The binder covers a patch of a betaproteobacterial extradiol dioxygenase where helices and strands flank a short loop. The loop holds an aspartate between two phenylalanines, and around it lie alanines, leucines, valines and some polar and charged side chains. The binder is a nanobody, whose three variable loops are called CDR1, CDR2 and CDR3. All structures and binding effects here are predicted by computation, and none is measured in a laboratory.

Target sequence: MKLNHLSLPTAHPAELADFFVSYFDFVITRQKSDCSMIALTYDGFDLVIQASGAGGGSYPKDFHFGFILGDMEQVQAAHARLKLLEINKVGQIVHGGRGAQFFVTGPDGINIEIACHI

Starting nanobody: QVQLVESGGGLVQAGGSLRLSCAASGRTFGFGLMAWFRQAPGKEREFVAAVTFFGRTNYADSVKGRFTISRDNAKNTVFLQMNSLKPEDTAVYYCAAADRGSYITGPEDYEYWGQGTQVTVSS

This is the structural model for those sequences.
């Protein structure tokens, strides 16, 4: 069994899709002409972005998903790039017993974790 | 000011290998997309390969299985390993970069360009 997809509701489907395409290597594989649904893929993982209407709200502050990078150097490089491009809010790198991580806050308050593990 | 400098070009026998490198200077962070293009005499510049910041690759059909693109984000460097070279691979090879994007194959979408390095494959 393989976890292979996630659906994200949003009031801003095009903006959220552009966030993943521009910064996280996703590719649009399918979309409806009215942008009510946009399907993305990354390395066999499917991300479905669905319009939730104007009152859709934001994601809960503790909701997140993320990417594991190979080492600390890669985490630092990703962090420096995102900070310099001035996209959304980029958190500080936090070090702990498992390794290090930081968060990027995207459209509708979605939190994306970028991390490495020891 | 961003500068891209290619190296590793030269003369090689058909069936041989070369490794191209492109180092970026004037910026201390990685580009969203780095790529190689090539231009043979009398032809238009054509896409060869691209690699995104997180390592997703795209190749022209004519080089798939023979060429491998990779990057070192800490050193702002992109590489092209070229194996099983053919006379038709003879061209000037250009390094290119863009701050954003993925899966861009048109030369007009790249913001920064190197001066090029000559690759010559003899029979």
């Amino acid at each position: 069994m393989k976890l292979n997809h996630l659906s994200l509701p949003t009031a801003h489907p095009a903006e959220l899709a552009d966030f993943f395409v521009s910064y996280f290597d996703f590719v649009i594989t399918r979309q409806k002409s009215d942008c009510s649904m946009i399907a993305l893929t990354y390395d066999g993982f499917d991300l479905v972005i669905q319009a939730s209407g104007a009152g859709g709200g934001s994601y809960p502050k503790d909701f997140h998903f993320g990417f594991i990078l190979g080492d600390m150097e890669q985490v630092q490089a990703a962090h420096a790039r995102l900070k310099l491009l001035e996209i959304n809010k980029v958190g500080q790198i936090v070090h702990g017993g498992r390794g290090a991580q930081f968060f990027v806050t995207g459209p509708d308050g979605i939190n994306i974790e970028i991390a490495c593990h020891i | 000011q961003v500068q891209l400098v290619e190296s590793g070009g030269g003369l090689v026998q058909a069936g041989g290998s070369l490794r191209l490198s492109c180092a970026a200077s004037g910026r201390t962070f990685g580009f969203g997309l780095m790529a190689w293009f090539r231009q043979a005499p009398g032809k238009e510049r054509e896409f060869v390969a691209a690699v995104t910041f997180f390592g997703r690759t795209n190749y022209a059909d004519s080089v798939k299985g023979r060429f491998t693109i990779s990057r070192d984000n800490a050193k702002n460097t992109v590489f092209l390993q070229m194996n099983s070279l053919k006379p038709e691979d003879t061209a000037v090879y250009y390094c290119a970069a863009a701050d954003r994007g993925s899966y861009i194959t048109g030369p007009e979408d790249y913001e920064y360009w190197g001066q090029g390095t000559q690759v010559t494959v003899s029979s």

Numbering runs sequentially along each chain, without an antibody scheme. At the start, CDR1 rests on the target helix carrying R81 and L84, CDR2 spans that helix and the loop at D25, and CDR3 reaches target D18, S22 and R81. Each variant edits the nanobody that is the current lead, meaning the best design so far.

The first variant is F29I/S102F. In CDR1, F29 lies against target R81 and L84, while S102 in CDR3 grazes target V21 and F26. Predicted binding is much weaker. The nanobody cannot be placed reliably on the target, and neither edit can be singled out.

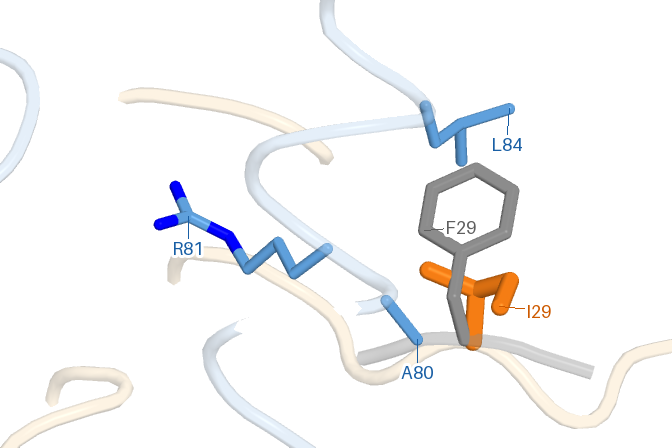
F29I beside target A80, R81 and L84, with the old side chain gray, the new one orange and target residues blue. Dashes in these pictures mark polar contacts in a single prediction; a bond that most other predictions lack is treated as absent in the text.

R56D reverses the charge of a CDR2 residue that brushes target D25 and V27. The variant is predicted to bind far worse. No dependable complex emerges, but repulsion between the new carboxylate and D25 is a plausible cause.

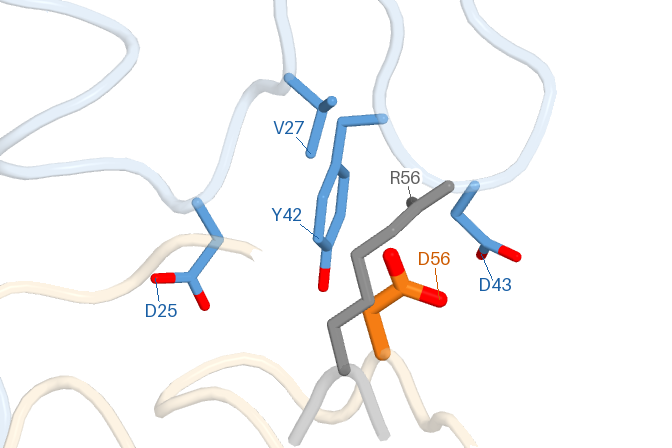
R56D with target D25, V27, Y42 and D43.

F31Y/G32N alters two CDR1 residues, each in faint contact with target R81. Predicted binding is much weaker, and the placement is uncertain. Such light contacts do not explain the loss.

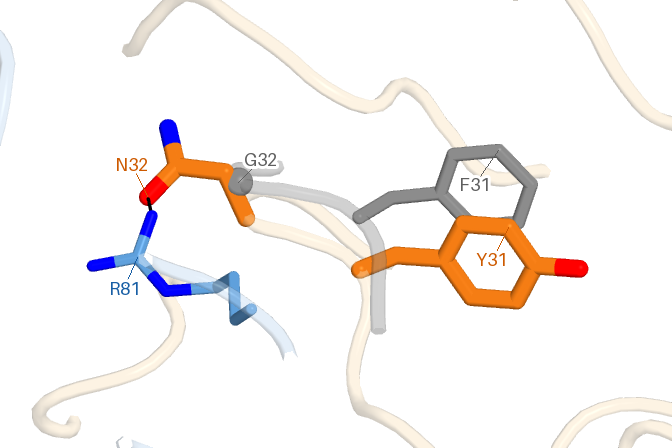
F31Y/G32N near target R81.

Y103T shrinks a CDR3 tyrosine that has no lasting contact with the target. This variant is predicted to bind better and becomes the current lead. T103 just reaches target V27, so a compact side chain may sit against this strand more easily than a large ring.

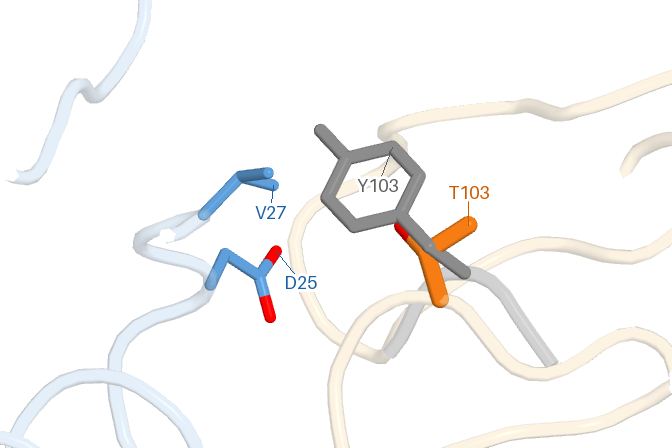
Y103T with target D25 and V27.

F53I removes a CDR2 ring that rests on target A77, A78 and R81. Predicted binding is far weaker. There is no trustworthy structure to inspect, though a flat ring probably covers the small alanines and the arginine's long side chain better than branched isoleucine can.

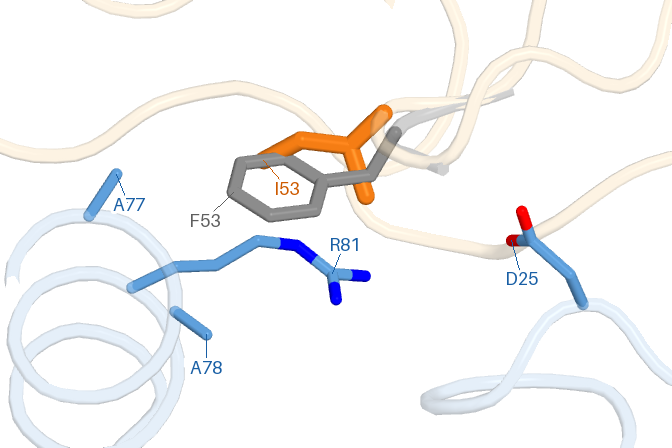
F53I laid onto the earlier design's pose, with target D25, A77, A78 and R81.

T52S takes a methyl group from a CDR2 residue that touches and hydrogen-bonds to target D25. Predicted binding is stronger, and the edit joins Y103T in the current lead. Serine keeps both interactions. Elsewhere, binder T103 settles against target V27 and hydrogen-bonds to the I28 backbone, while binder F29 loses contact with target A80. Less bulk may let the nanobody shift toward the strand.

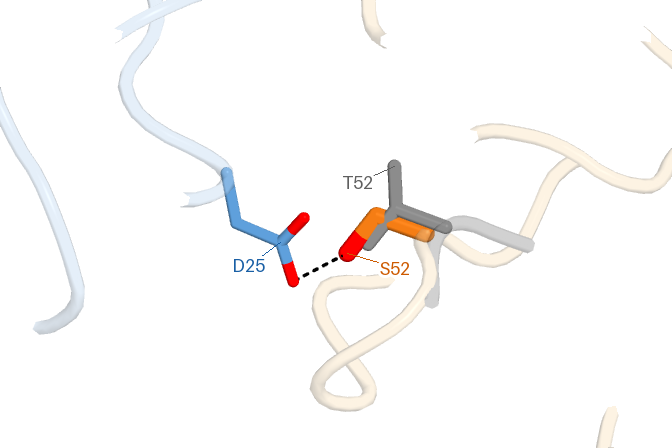
T52S beside target D25.

T28S makes the same substitution in CDR1, at a residue with no consistent target contact. Predicted binding is essentially unchanged, and the edit is not kept. Serine finds no steady partner either, which probably explains the indifference.

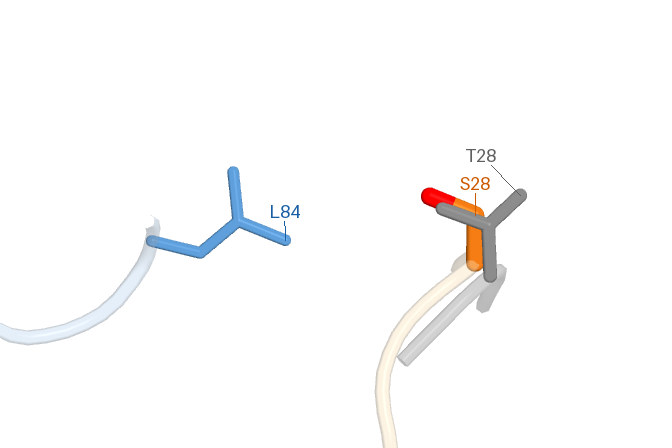
T28S with target L84.

S52G/G55K edits CDR2 twice: S52 hydrogen-bonds to target D25, and G55 only skims it. The pair is predicted to bind much better, so the current lead now carries G52, K55 and T103. Although G52 hardly touches D25, the backbones of binder F53, K55 and R56 gain hydrogen bonds to it. Binder F54 also gains contact with target Y42, while binder D99 loses target L85.

Backbone NH groups in a turn can cradle a carboxylate, and removing the side chain at 52 may let this turn close around D25. The new bond from K55 uses its backbone, so there is no evidence that its charge matters. Neither edit is tested alone, and the credit belongs to the pair.

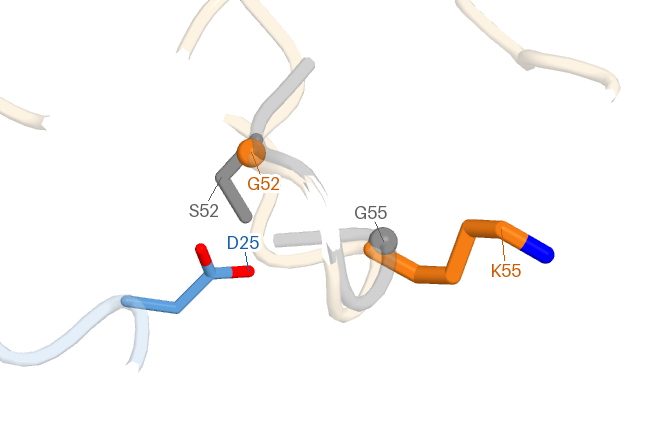
S52G/G55K around target D25.

R56S shortens an arginine that now lies along target D25, V27 and Y42, with its backbone bonded to D25. Predicted binding is weaker. Serine keeps that bond and adds a side-chain bond to D25, but no longer reaches V27. Binder T103 loses its hold on target V27 and I28, although binder I104 picks up V27. The added hydrogen bond apparently cannot repay the contacts lost along the strand.

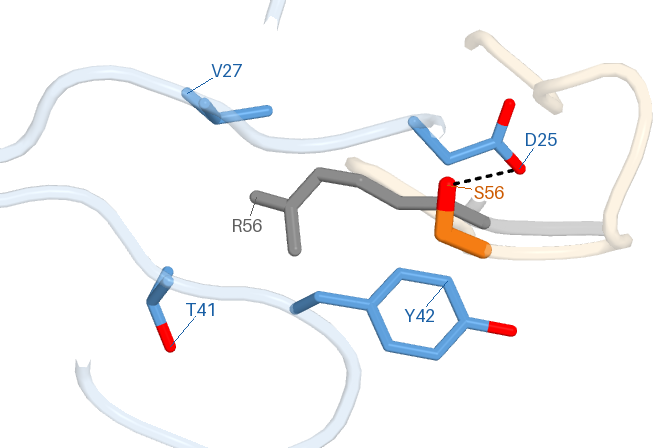
R56S with target D25, V27, T41 and Y42.

G32L/G101R replaces two glycines. G32 lightly touches target D25 and R81, and G101 in CDR3 bonds backbone to backbone with target S22. The variant is predicted to bind far worse, with no reliable placement. Crowding at either site could be responsible.

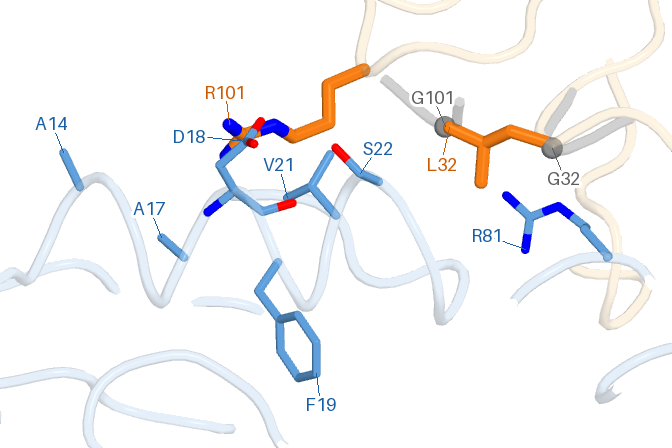
G32L/G101R laid onto the earlier design's pose, with target A14, A17, D18, F19, V21, S22 and R81.

R100Y/G101Y puts two rings into CDR3, where R100 leans on target S22 and hydrogen-bonds to Y23, and G101 bonds to the S22 backbone. Predicted binding is much weaker. Y100 contacts target Y23 and L85, and Y101 touches target V21 and bonds to its backbone. The old hydrogen bonds are gone, however, and binder T103 leaves target V27 and I28, suggesting that the rings displace the loop.

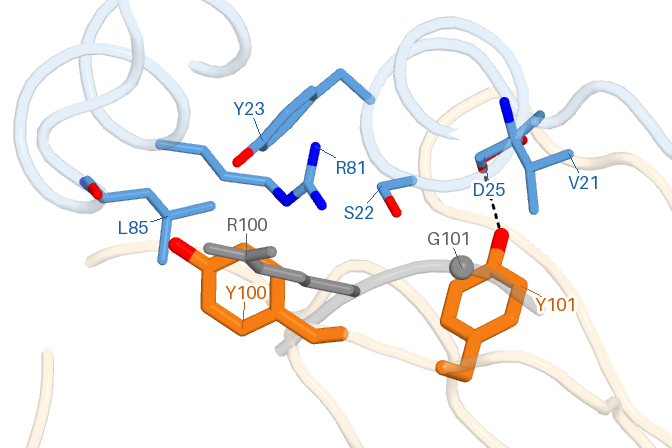
R100Y/G101Y with target V21, S22, Y23, D25, R81 and L85.

G101A adds only a methyl group to the glycine bonded to target S22. This variant is predicted to bind worse. Alanine keeps the backbone bond and presses against S22, but binder T103 loses its hydrogen bond to target I28. Even a small side chain seems enough to nudge CDR3.

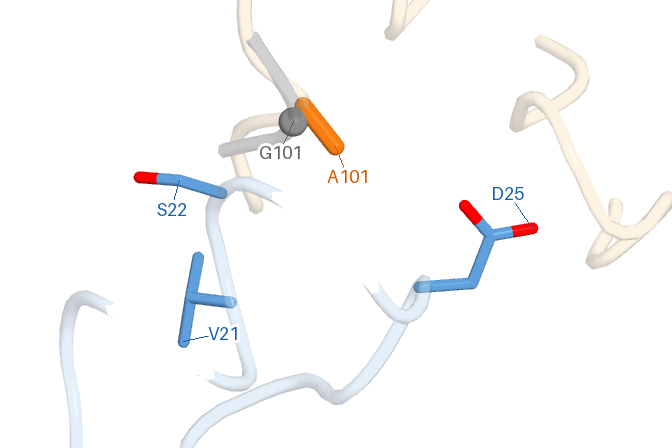
G101A with target V21, S22 and D25.

R100M swaps the arginine at target S22 and Y23 for a long, uncharged side chain. Much weaker predicted binding follows. Methionine touches both residues without the hydrogen bond to Y23. Binder S102 gains contacts with target D25 and F26, while T103 loses target I28. The arginine's polar tip probably helps to position the whole loop.

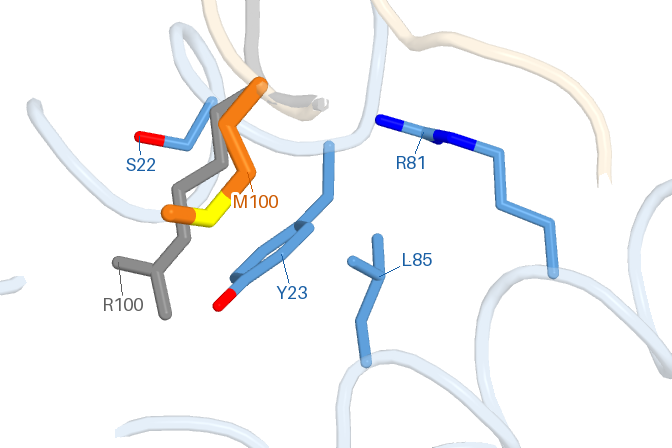
R100M with target S22, Y23, R81 and L85.

F54I changes the CDR2 residue whose ring sits among target F24, D25, Y42, L69 and A78, and whose backbone bonds to D25 and Y42. The variant is predicted to bind far worse. The nanobody adopts a different pose, with I54 against target A14 and D18. The ring appears to anchor the original pose in a way that a smaller hydrophobic group cannot.

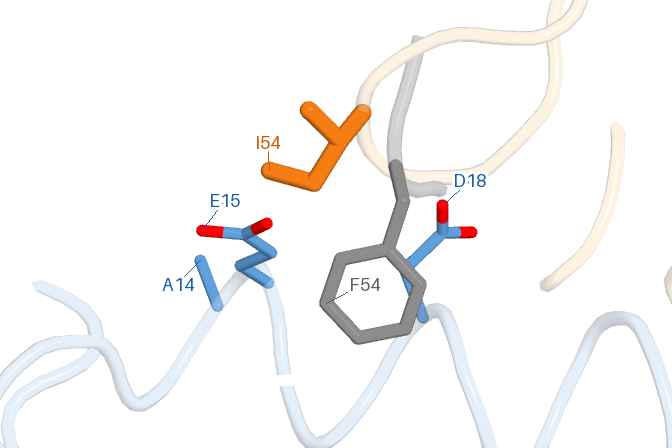
F54I, with the old binder laid onto the new pose, near target A14, E15 and D18.

F53L/R100W alters two loops. F53 covers target A77, A78 and R81 and bonds through its backbone to D25, while R100 engages target S22 and Y23. Predicted binding is far weaker, and no convincing complex forms. Other substitutions at each position are damaging alone, so either edit could contribute.

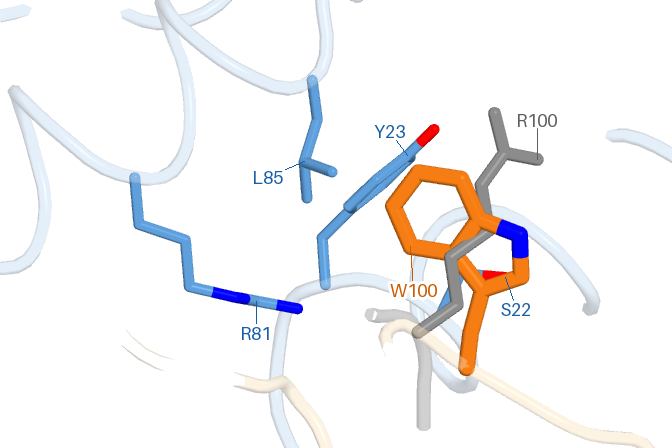
R100W laid onto the earlier design's pose, with target S22, Y23, R81 and L85.

F53I returns, now in a current lead where F53 bonds to target D25 as well as covering A77, A78 and R81. It is again predicted to bind much worse. Isoleucine retains the backbone bond and the R81 contact but loses both alanines, and binder F54 also loses A78. This supports the idea that the helix face calls for a broad ring.

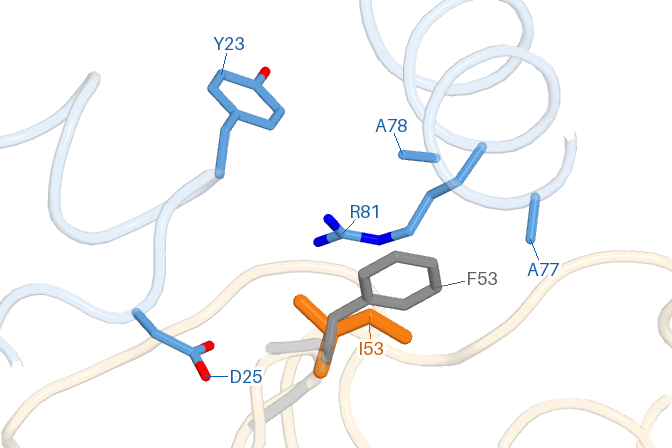
F53I with target Y23, D25, A77, A78 and R81.

D99G/G101S edits CDR3 residues whose backbones bond to target R81 and S22, respectively. Predicted binding is much weaker. G99 loses its bond and only grazes target R81 and L85, while S101 keeps its bond and rests against S22. Added flexibility at 99, added bulk at 101, or both may unsettle the loop.

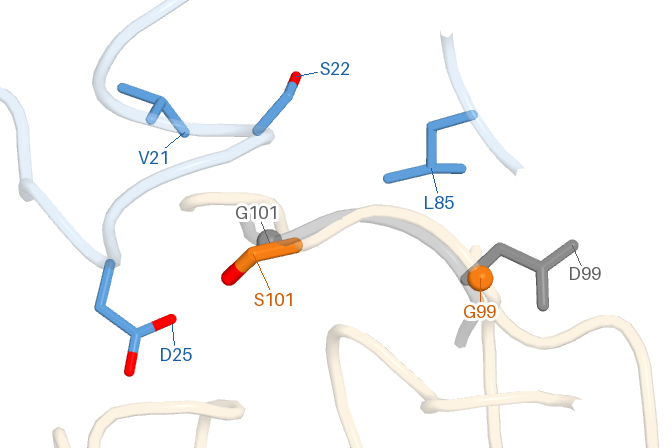
D99G/G101S with target V21, S22, D25 and L85.

The best design overall is T52G/G55K/Y103T relative to the start. It is predicted to bind much better than the starting nanobody, and its interface is modelled with confidence.

Final nanobody: QVQLVESGGGLVQAGGSLRLSCAASGRTFGFGLMAWFRQAPGKEREFVAAVGFFKRTNYADSVKGRFTISRDNAKNTVFLQMNSLKPEDTAVYYCAAADRGSTITGPEDYEYWGQGTQVTVSS

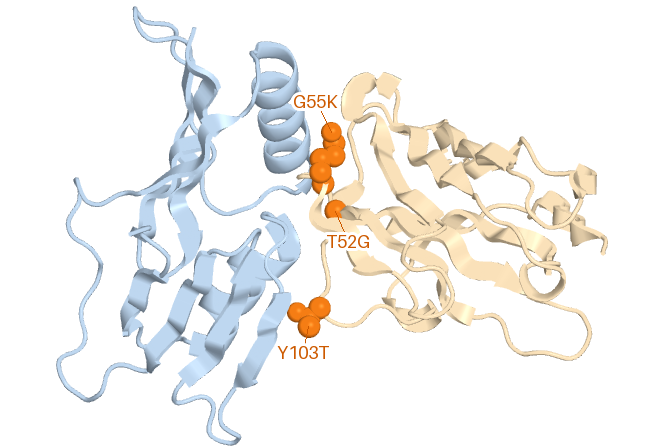
The whole final complex, with the target pale blue, the binder pale orange and side chains that differ from the start as orange spheres.

Against this target, the predictions favor a CDR2 turn whose backbone, from 53 to 56, hydrogen-bonds to target D25, an arrangement reached with G52 and K55 together. They favor aromatic rings at binder 53 and 54, the first over target A77, A78 and R81, the second among F24, Y42 and L69. Binder F29 extends the packing along the helix, though its contribution is never isolated. At binder 56, a long arginine reaching target V27 fares better than serine or aspartate.

In CDR3, the favored arrangement has the D99 backbone bonded to target R81, arginine at 100 bonded to target Y23, glycine at 101 against target S22, and a compact threonine at 103 on target V27 and I28. The predictions argue against isoleucine in place of either CDR2 ring, negative charge at 56, a hydrophobic replacement at 100 and added bulk at 101. They also warn against gaining a local contact at the cost of binder T103's hold on the target strand.